Researcher: The target is the SUKH-3 domain-containing protein from Streptomyces, with this sequence: MENLTEEIERALSAAGWRPGRRVSTSEWQNRLEASGEVTMHDAARRFLAEFGGLSFPLAGTGISMARQPFDLDPLLCLGEEERFAEWSDESGESIFPVGEFDEGRGGFLGIDEKGMLYQVVDTLSRFAEERAGLECLILGIAPEPLLD

The starting binder is: NERKEEAGIAYEFFQELYEKYAGENPVFREEAAILIEKLAKVEKKLNEGDDEDEDEEFDYFLRLARRILRIIENFMRALQ

Predicted starting complex, target first:
């Protein structure tokens, strides 16, 4: 029986993650905040400092959905700032853009001040907080629909 | 079909808009360049006759086009 923890560690390692990873987030903050629509809060900064810049070329059968490739790069969300602002207003959570699914085909990844990860497209769906949310993406666990 | 023709016309329109504004604004050029490249790839796929997933690819094309329009709109607003 395959160990799910082992699969997650393999995916993270293959993407270039290692314990203690920390990268600069200042360029991402400057570029995305230039729109005036979104603000990089502390949870987004922490998440991106550890995981930002990583790519996960995943495919195949997941636990409750097919795994999608995704990239953790806020710059791939340029042009979507107003969409994130709209969903933030409707949900009551400040959602900052942190990535993109399948070059945009699967929508975008956002994170709120509590560290909750969301899929942002025509609808808003919720994964889980920080590491647990990232594990949903890696293992192919479908997010919970929240708003249309 | 009509969707392939519409995508081609729309792509040419966005290519012209990109060329018009990219030389004048390096920020716009950087922000739009990736999206224009993605738009070109999808337009090519739509025209190469693979009808599998054509509706999904056209919906993706439309989303890319709306993002480019949003970037242009924001750029034009900042000039005012």
């Amino acid at each position: 029986m395959e160990n799910l923890t082992e699969e997650i560690e393999r995916a993270l390692s293959a993407a270039g993650w290692r314990p203690g990873r920390r990268v600069s987030t200042s360029e991402w903050q400057n570029r995305l905040e230039a729109s005036g629509e979104v603000t990089m809060h502390d949870a987004a900064r922490r998440f991106l400092a550890e995981f930002g810049g990583l790519s996960f070329p995943l495919a195949g059968t997941g636990i409750s959905m097919a795994r999608q490739p995704f990239d953790l790069d806020p710059l791939l969300c340029l042009g979507e700032e107003e969409r994130f602002a709209e969903w933030s207003d409707e949900s009551g959570e400040s959602i900052f853009p942190v990535g993109e699914f399948d070059e945009g085909r699967g929508g975008f990844l956002g994170i709120d001040e509590k560290g909750m990860l969301y899929q942002v497209v025509d609808t808003l769906s919720r994964f889980a907080e920080e590491r647990a949310g990232l594990e949903c993406l890696i293992l192919g666990i479908a997010p919970e629909p929240l708003l249309d | 079909n009509e969707r392939k023709e519409e995508a081609g016309i729309a792509y040419e329109f966005f290519q012209e808009l990109y060329e018009k504004y990219a030389g004048e604004n390096p920020v716009f050029r950087e922000e739009a360049a990736i999206l224009i490249e993605k738009l070109a790839k999808v337009e090519k796929k739509l025209n190469e006759g693979d009808d599998e997933d054509e509706d999904e690819e056209f919906d993706y094309f439309l989303r890319l086009a709306r993002r480019i329009l949003r970037i242009i709109e924001n750029f034009m607003r900042a000039l005012q």

Modeller: All the structures and outcomes here come from computational prediction, and none from measurement.

Researcher: The first design is E57->S + Y60->H, both in the binder's third helix. What do the old residues touch?

Modeller: The starting binder has no reliable docked position, so no contacts can be assigned. The pair is predicted to be harmful. The new design has no settled position either, which leaves the cause open.

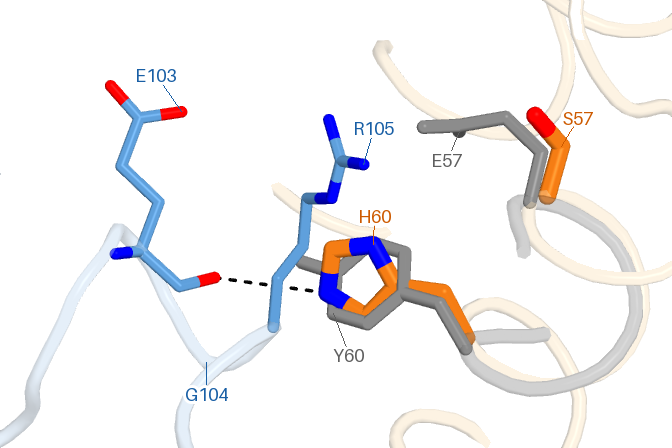
Binder swaps E57->S + Y60->H near target E103, G104 and R105, with old side chains gray, new ones orange and target residues blue. Throughout, dashed lines are the polar contacts of just the one model drawn; the description keeps to bonds found in a majority of the models.

Researcher: What about Y60->S + I71->S, in the same helix?

Modeller: Again, neither old residue has a known partner. This is also predicted to be harmful, and placement remains uncertain. Two bulky side chains become small and polar, which could cost packing, but no contacts confirm that.

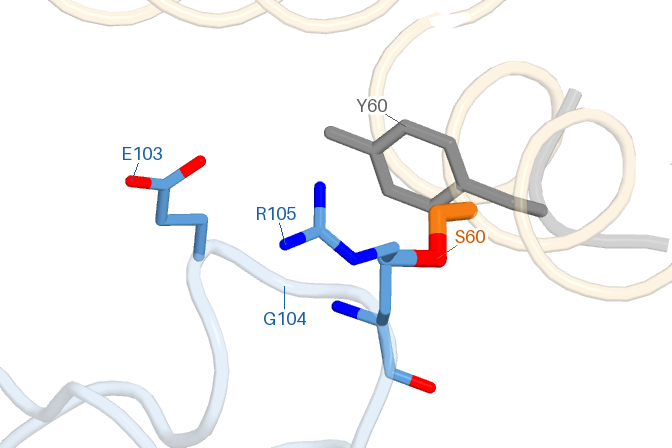
Binder Y60->S beside target E103, G104 and R105.

Researcher: And E57->I + R63->E?

Modeller: These third-helix residues likewise have no assigned contacts. Removing one charge and reversing another is predicted to be harmful, with no dependable pose to show why. The starting binder remains the incumbent.

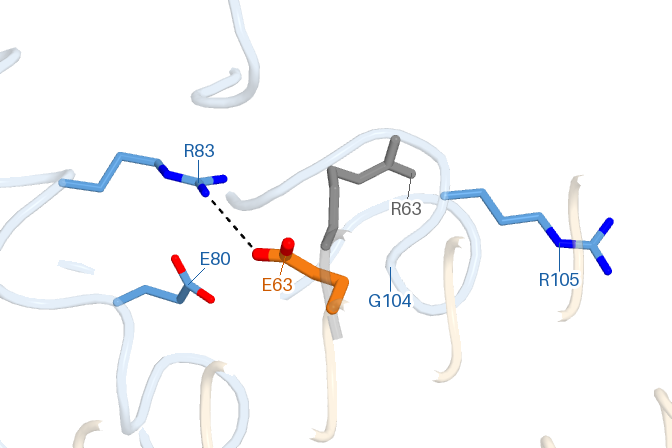
Binder R63->E with target E80, R83, G104 and R105.

Researcher: Next is K38->R in the second helix + R70->N in the third, neither with a known partner.

Modeller: That is predicted to be very helpful, and it becomes the incumbent, with a well-defined pose. Binder R38 forms a salt bridge with target E100, lies against E103 and hydrogen-bonds to its backbone. Binder N70 rests on target G79 and bonds to its backbone. Arginine's broad charged tip suits an acidic patch, and a short amide suits an exposed loop, but either swap could be responsible.

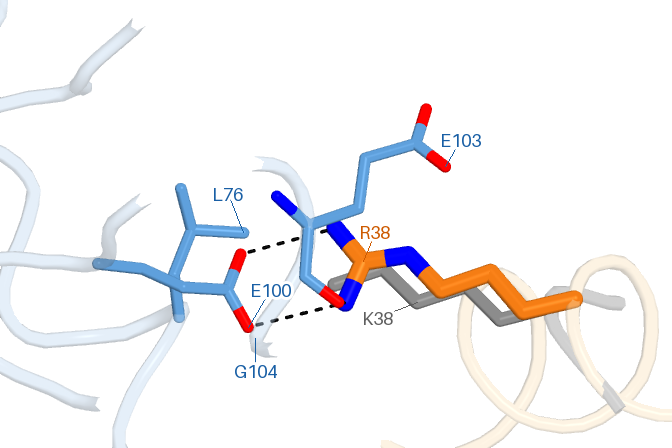
Binder K38->R with target L76, E100, E103 and G104.

Researcher: From there, how does R67->H + N70->S do?

Modeller: Binder R67, in the third helix, pairs with target E80 and E100, bonds to the L76 and L78 backbones, and lies against G79, E80 and F108. N70 sits on target G79. The swaps are predicted to be harmless, with no gain, so the incumbent stays. H67 keeps the packing and the L78 bond, while S70 preserves the G79 contacts. Binder R63 shifts its backbone bond from target G104 to R105. The lost salt bridges at 67 appear dispensable.

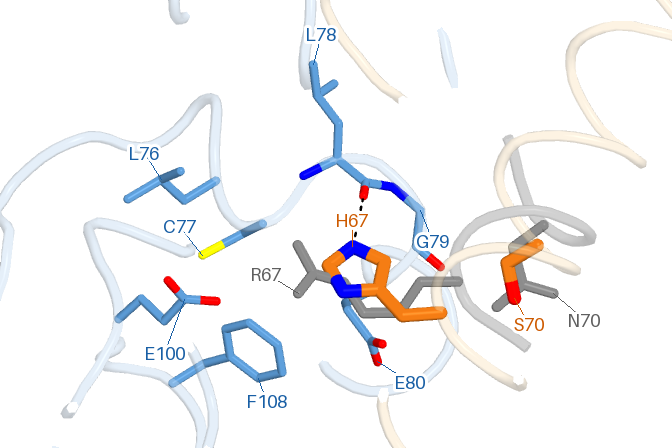
Binder R67->H + N70->S with target L76 through E80, E100 and F108.

Researcher: What happens with R38->I + R66->Q?

Modeller: Binder R38 holds target E100 and E103, while R66, in the third helix, sits near the like-charged target R83. The prediction is that this is very harmful, and the pose dissolves. Isoleucine can supply neither a salt bridge nor a side-chain hydrogen bond, a plausible cause, though the swap at 66 may contribute.

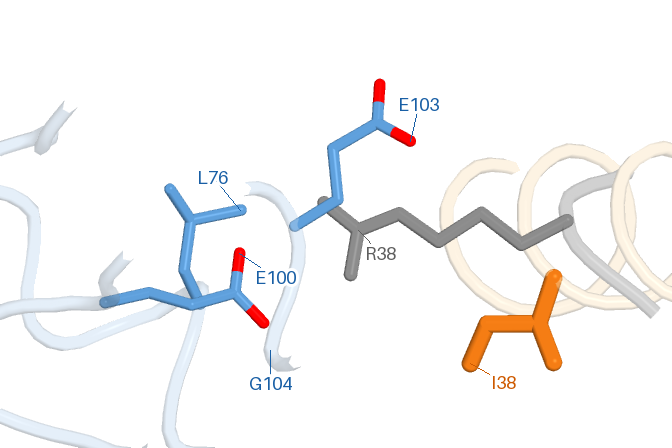
Binder R38->I, overlaid on the earlier pose, with target L76, E100, E103 and G104.

Researcher: Consider E31->D + R67->Q.

Modeller: Binder E31, in the second helix, pairs with target R31 and lies against it and L78. Binder R67 has its loop contacts and its bridges to target E80 and E100. These swaps are predicted to be helpful, giving a new incumbent. D31 keeps the salt bridge and the L78 contact. Q67 keeps both backbone bonds and the packing on G79 and E80, but gives up the bridges and F108. A neutral amide seems sufficient for this loop, although the contacts don't explain the gain.

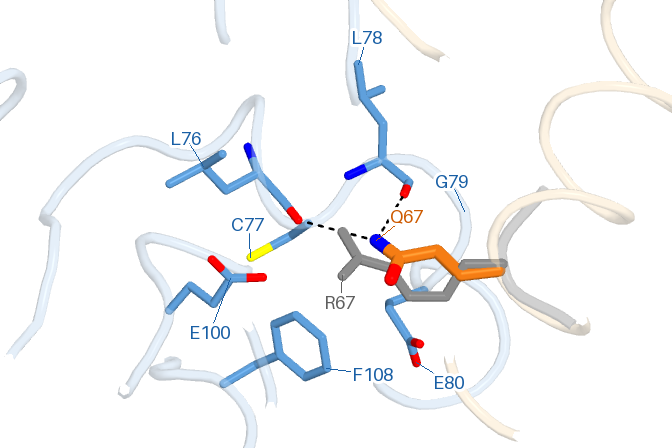
Binder R67->Q with target L76 through E80, E100 and F108.

Researcher: How about two charge reversals in the third helix, D59->K + E73->K?

Modeller: Neither old residue has a lasting contact with the target. The pair is predicted to be harmless and isn't kept. Neither lysine finds a steady partner, which probably explains the lack of change.

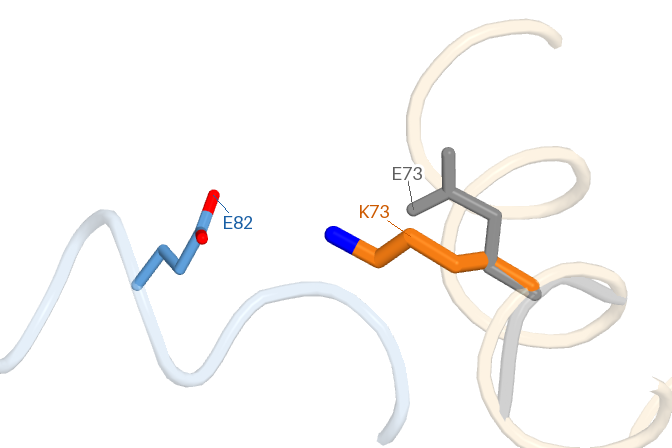
Binder E73->K with target E82.

Researcher: And E16->V + V27->Q?

Modeller: Binder E16, in the first helix, makes no steady contact, and V27, in the second, only grazes target R31. This too is predicted to be harmless, leaving the incumbent in place. V16 stays uninvolved, and the longer Q27 settles against target R31, apparently adding too little to matter here.

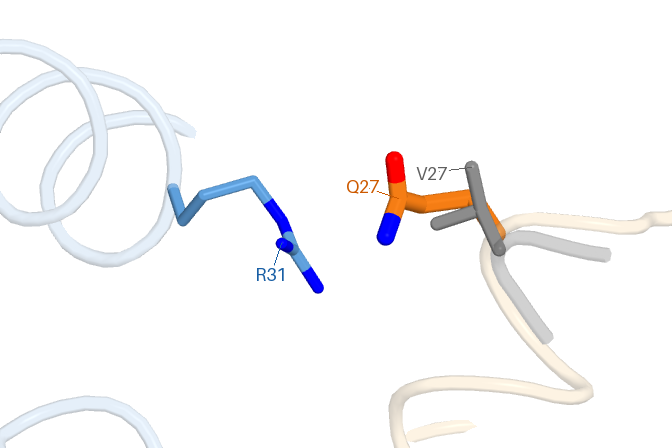
Binder V27->Q beside target R31.

Researcher: What comes of Q15->K + V27->Q + L35->V + D59->K?

Modeller: These span all three binder helices, and only V27 brushes the target, at R31. Together they are predicted to be helpful, and all four enter the incumbent. Q27 lies against target R31, and K59 now pairs with target D122, while K15 and V35 make no steady contact. Binder R63 trades its bond to the target's G104 backbone for a bridge to E80 and packing on G104 and F108. The added charge pairs may explain the gain, but Q27 and K59 each appeared earlier without benefit, so no single swap earns the credit.

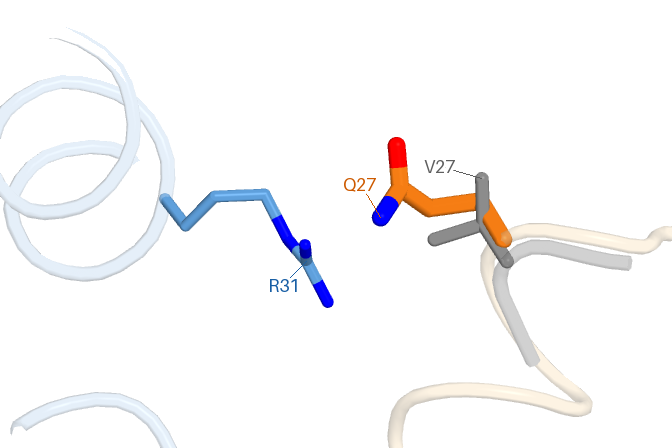
Binder V27->Q next to target R31.

Researcher: What about R66->N + I71->S, in the third helix?

Modeller: In the incumbent, binder R66 pairs with target E82, and I71 rests on target L78. Replacing them is predicted to be very harmful, and the binder can no longer be placed reliably. Asparagine lacks the charge and serine the hydrophobic bulk, so either loss could be the cause.

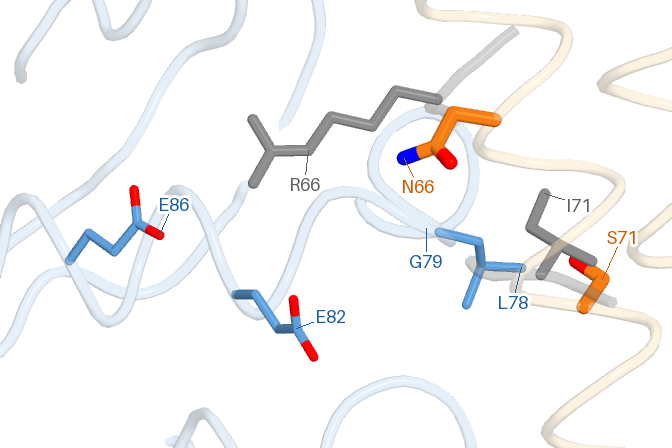
Binder R66->N + I71->S with target L78, G79, E82 and E86.

Researcher: Take Q27->R + R63->F.

Modeller: Binder Q27 lies against target R31. Binder R63 bridges to target E80 and covers G104 and F108. The predicted effect is very harmful. R27 still touches target R31 but brings two positive charges together, while F63 keeps the packing and loses the bridge. Repulsion and the missing charge pair probably both count.

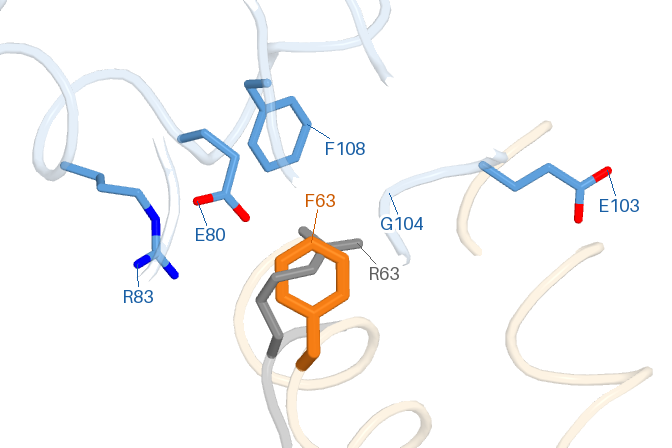
Binder R63->F with target E80, R83, E103, G104 and F108.

Researcher: How does R38->I + R63->M fare?

Modeller: Those binder arginines supply the bridges to target E100 and E80, respectively. This design is predicted to be very harmful, and no clear pose survives. Two hydrophobic side chains would leave those acids without their partners, a likely reason.

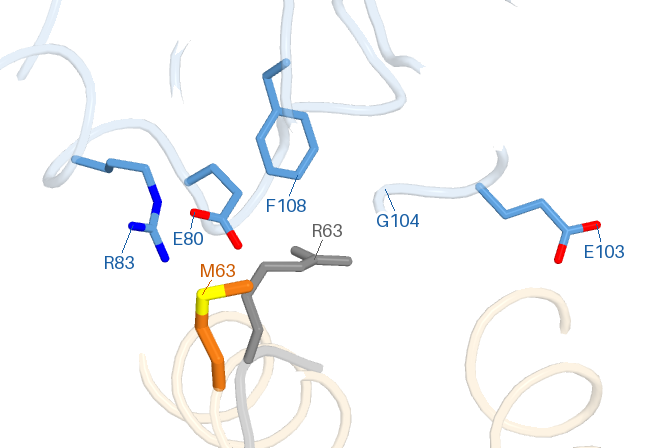
Binder R63->M, overlaid on the earlier pose, with target E80, R83, E103, G104 and F108.

Researcher: And R38->I + Q67->R?

Modeller: Binder R38 engages target E100 and E103, and Q67 bonds to the target's L76 and L78 backbones. Once more the swaps are predicted to be very harmful, with the pose lost. Earlier designs docked with R67, so suspicion falls on I38, which has accompanied a lost pose each time it has appeared.

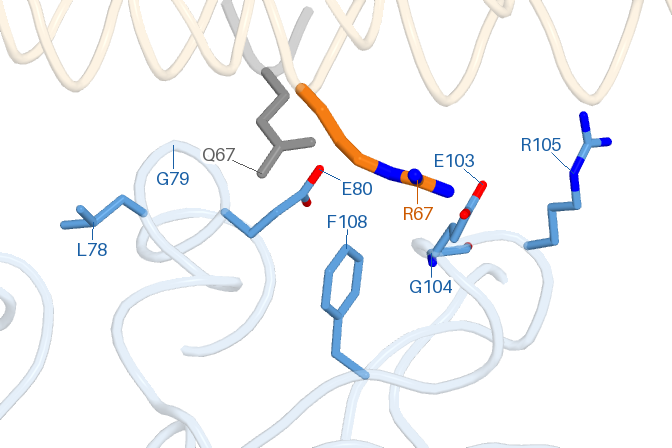
Binder Q67->R, overlaid on the earlier pose, with target L78 through E80, E103 through R105 and F108.

Researcher: What of R38->K + R63->F?

Modeller: The old residues are again the partners of target E100 and E80. This pair is predicted to be harmful, though less so. K38 reproduces the arginine's contacts with target E100 and E103, which suggests that a long, positive side chain is the main need there. F63 touches only target F108, so the lost E80 bridge and G104 packing may account for the decline.

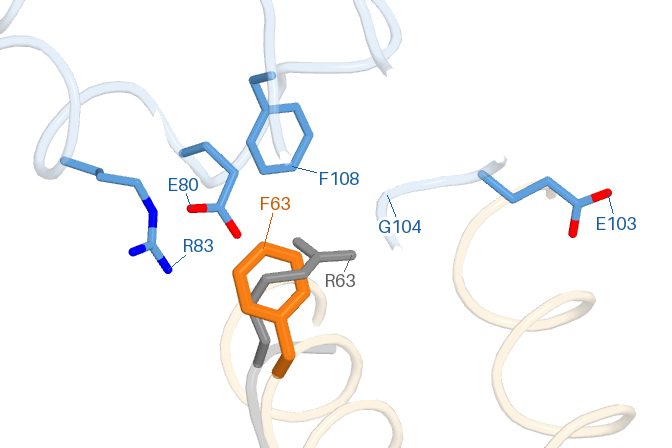
Binder R63->F among target E80, R83, E103, G104 and F108.

Researcher: How about D31->S + R63->K?

Modeller: Binder D31 pairs with target R31 and touches L78, while R63 spans target E80, G104 and F108. The change is predicted to be harmful. S31 makes only a hydrogen bond to target R31, as does the backbone of binder Q27, and binder E30 no longer sits near the like-charged target E27. K63 retains just the F108 contact despite its charge. Two salt bridges disappear, and either could explain the result.

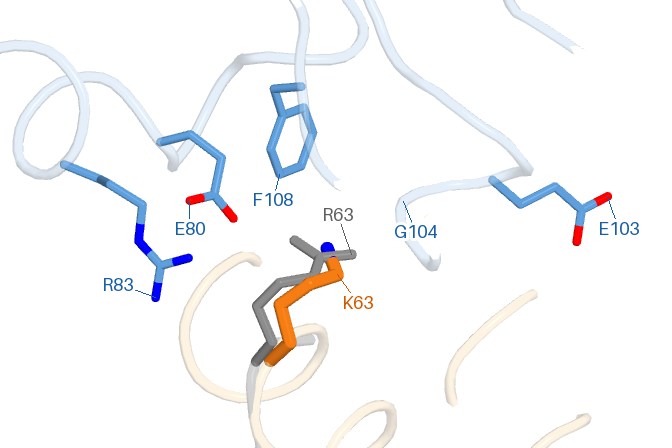
Binder R63->K with target E80, R83, E103, G104 and F108.

Researcher: Which design comes out best overall?

Modeller: The incumbent, carrying Q15->K + V27->Q + E31->D + L35->V + K38->R + D59->K + R67->Q + R70->N. It is predicted to be far better than the start, with a confidently modelled interface. Its sequence is: NERKEEAGIAYEFFKELYEKYAGENPQFREDAAIVIERLAKVEKKLNEGDDEDEDEEFKYFLRLARQILNIIENFMRALQ

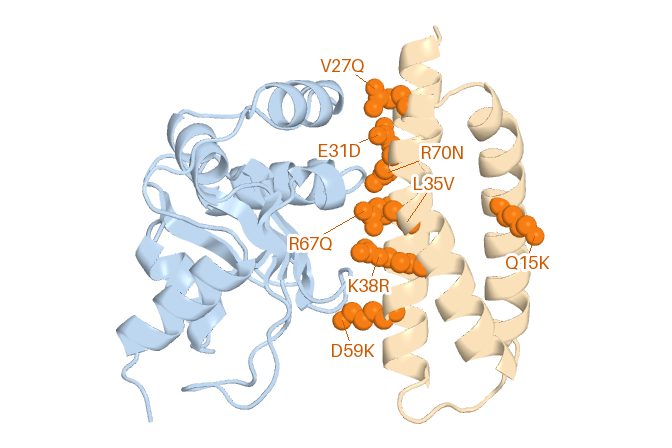
The final complex, with the target pale blue, the binder pale orange and side chains that differ from the start as orange spheres.

Researcher: So what does this target want from a binder?

Modeller: The predictions favor positive side chains on the second and third helices, facing the target's acids. The best-supported are binder R38, against target E100 and E103, and R63, which reaches E80 while covering G104 and F108. Binder R66 and K59 add bridges to target E82 and D122.

Along the target's L76 to E80 loop, they favor neutral hydrogen-bonding residues at binder 67 and 70, with hydrophobic I71 against L78. Target arginines are met by acids: binder D31 for R31, and E57 for R105. Binder Y60 lies over target G104 and R105 and bonds to the E103 backbone.

They disfavor isoleucine at binder 38, replacing R63 even with lysine, a positive charge at 27, and shrinking 66 and 71 together. Since the swaps all came in groups, each single-position preference remains an inference.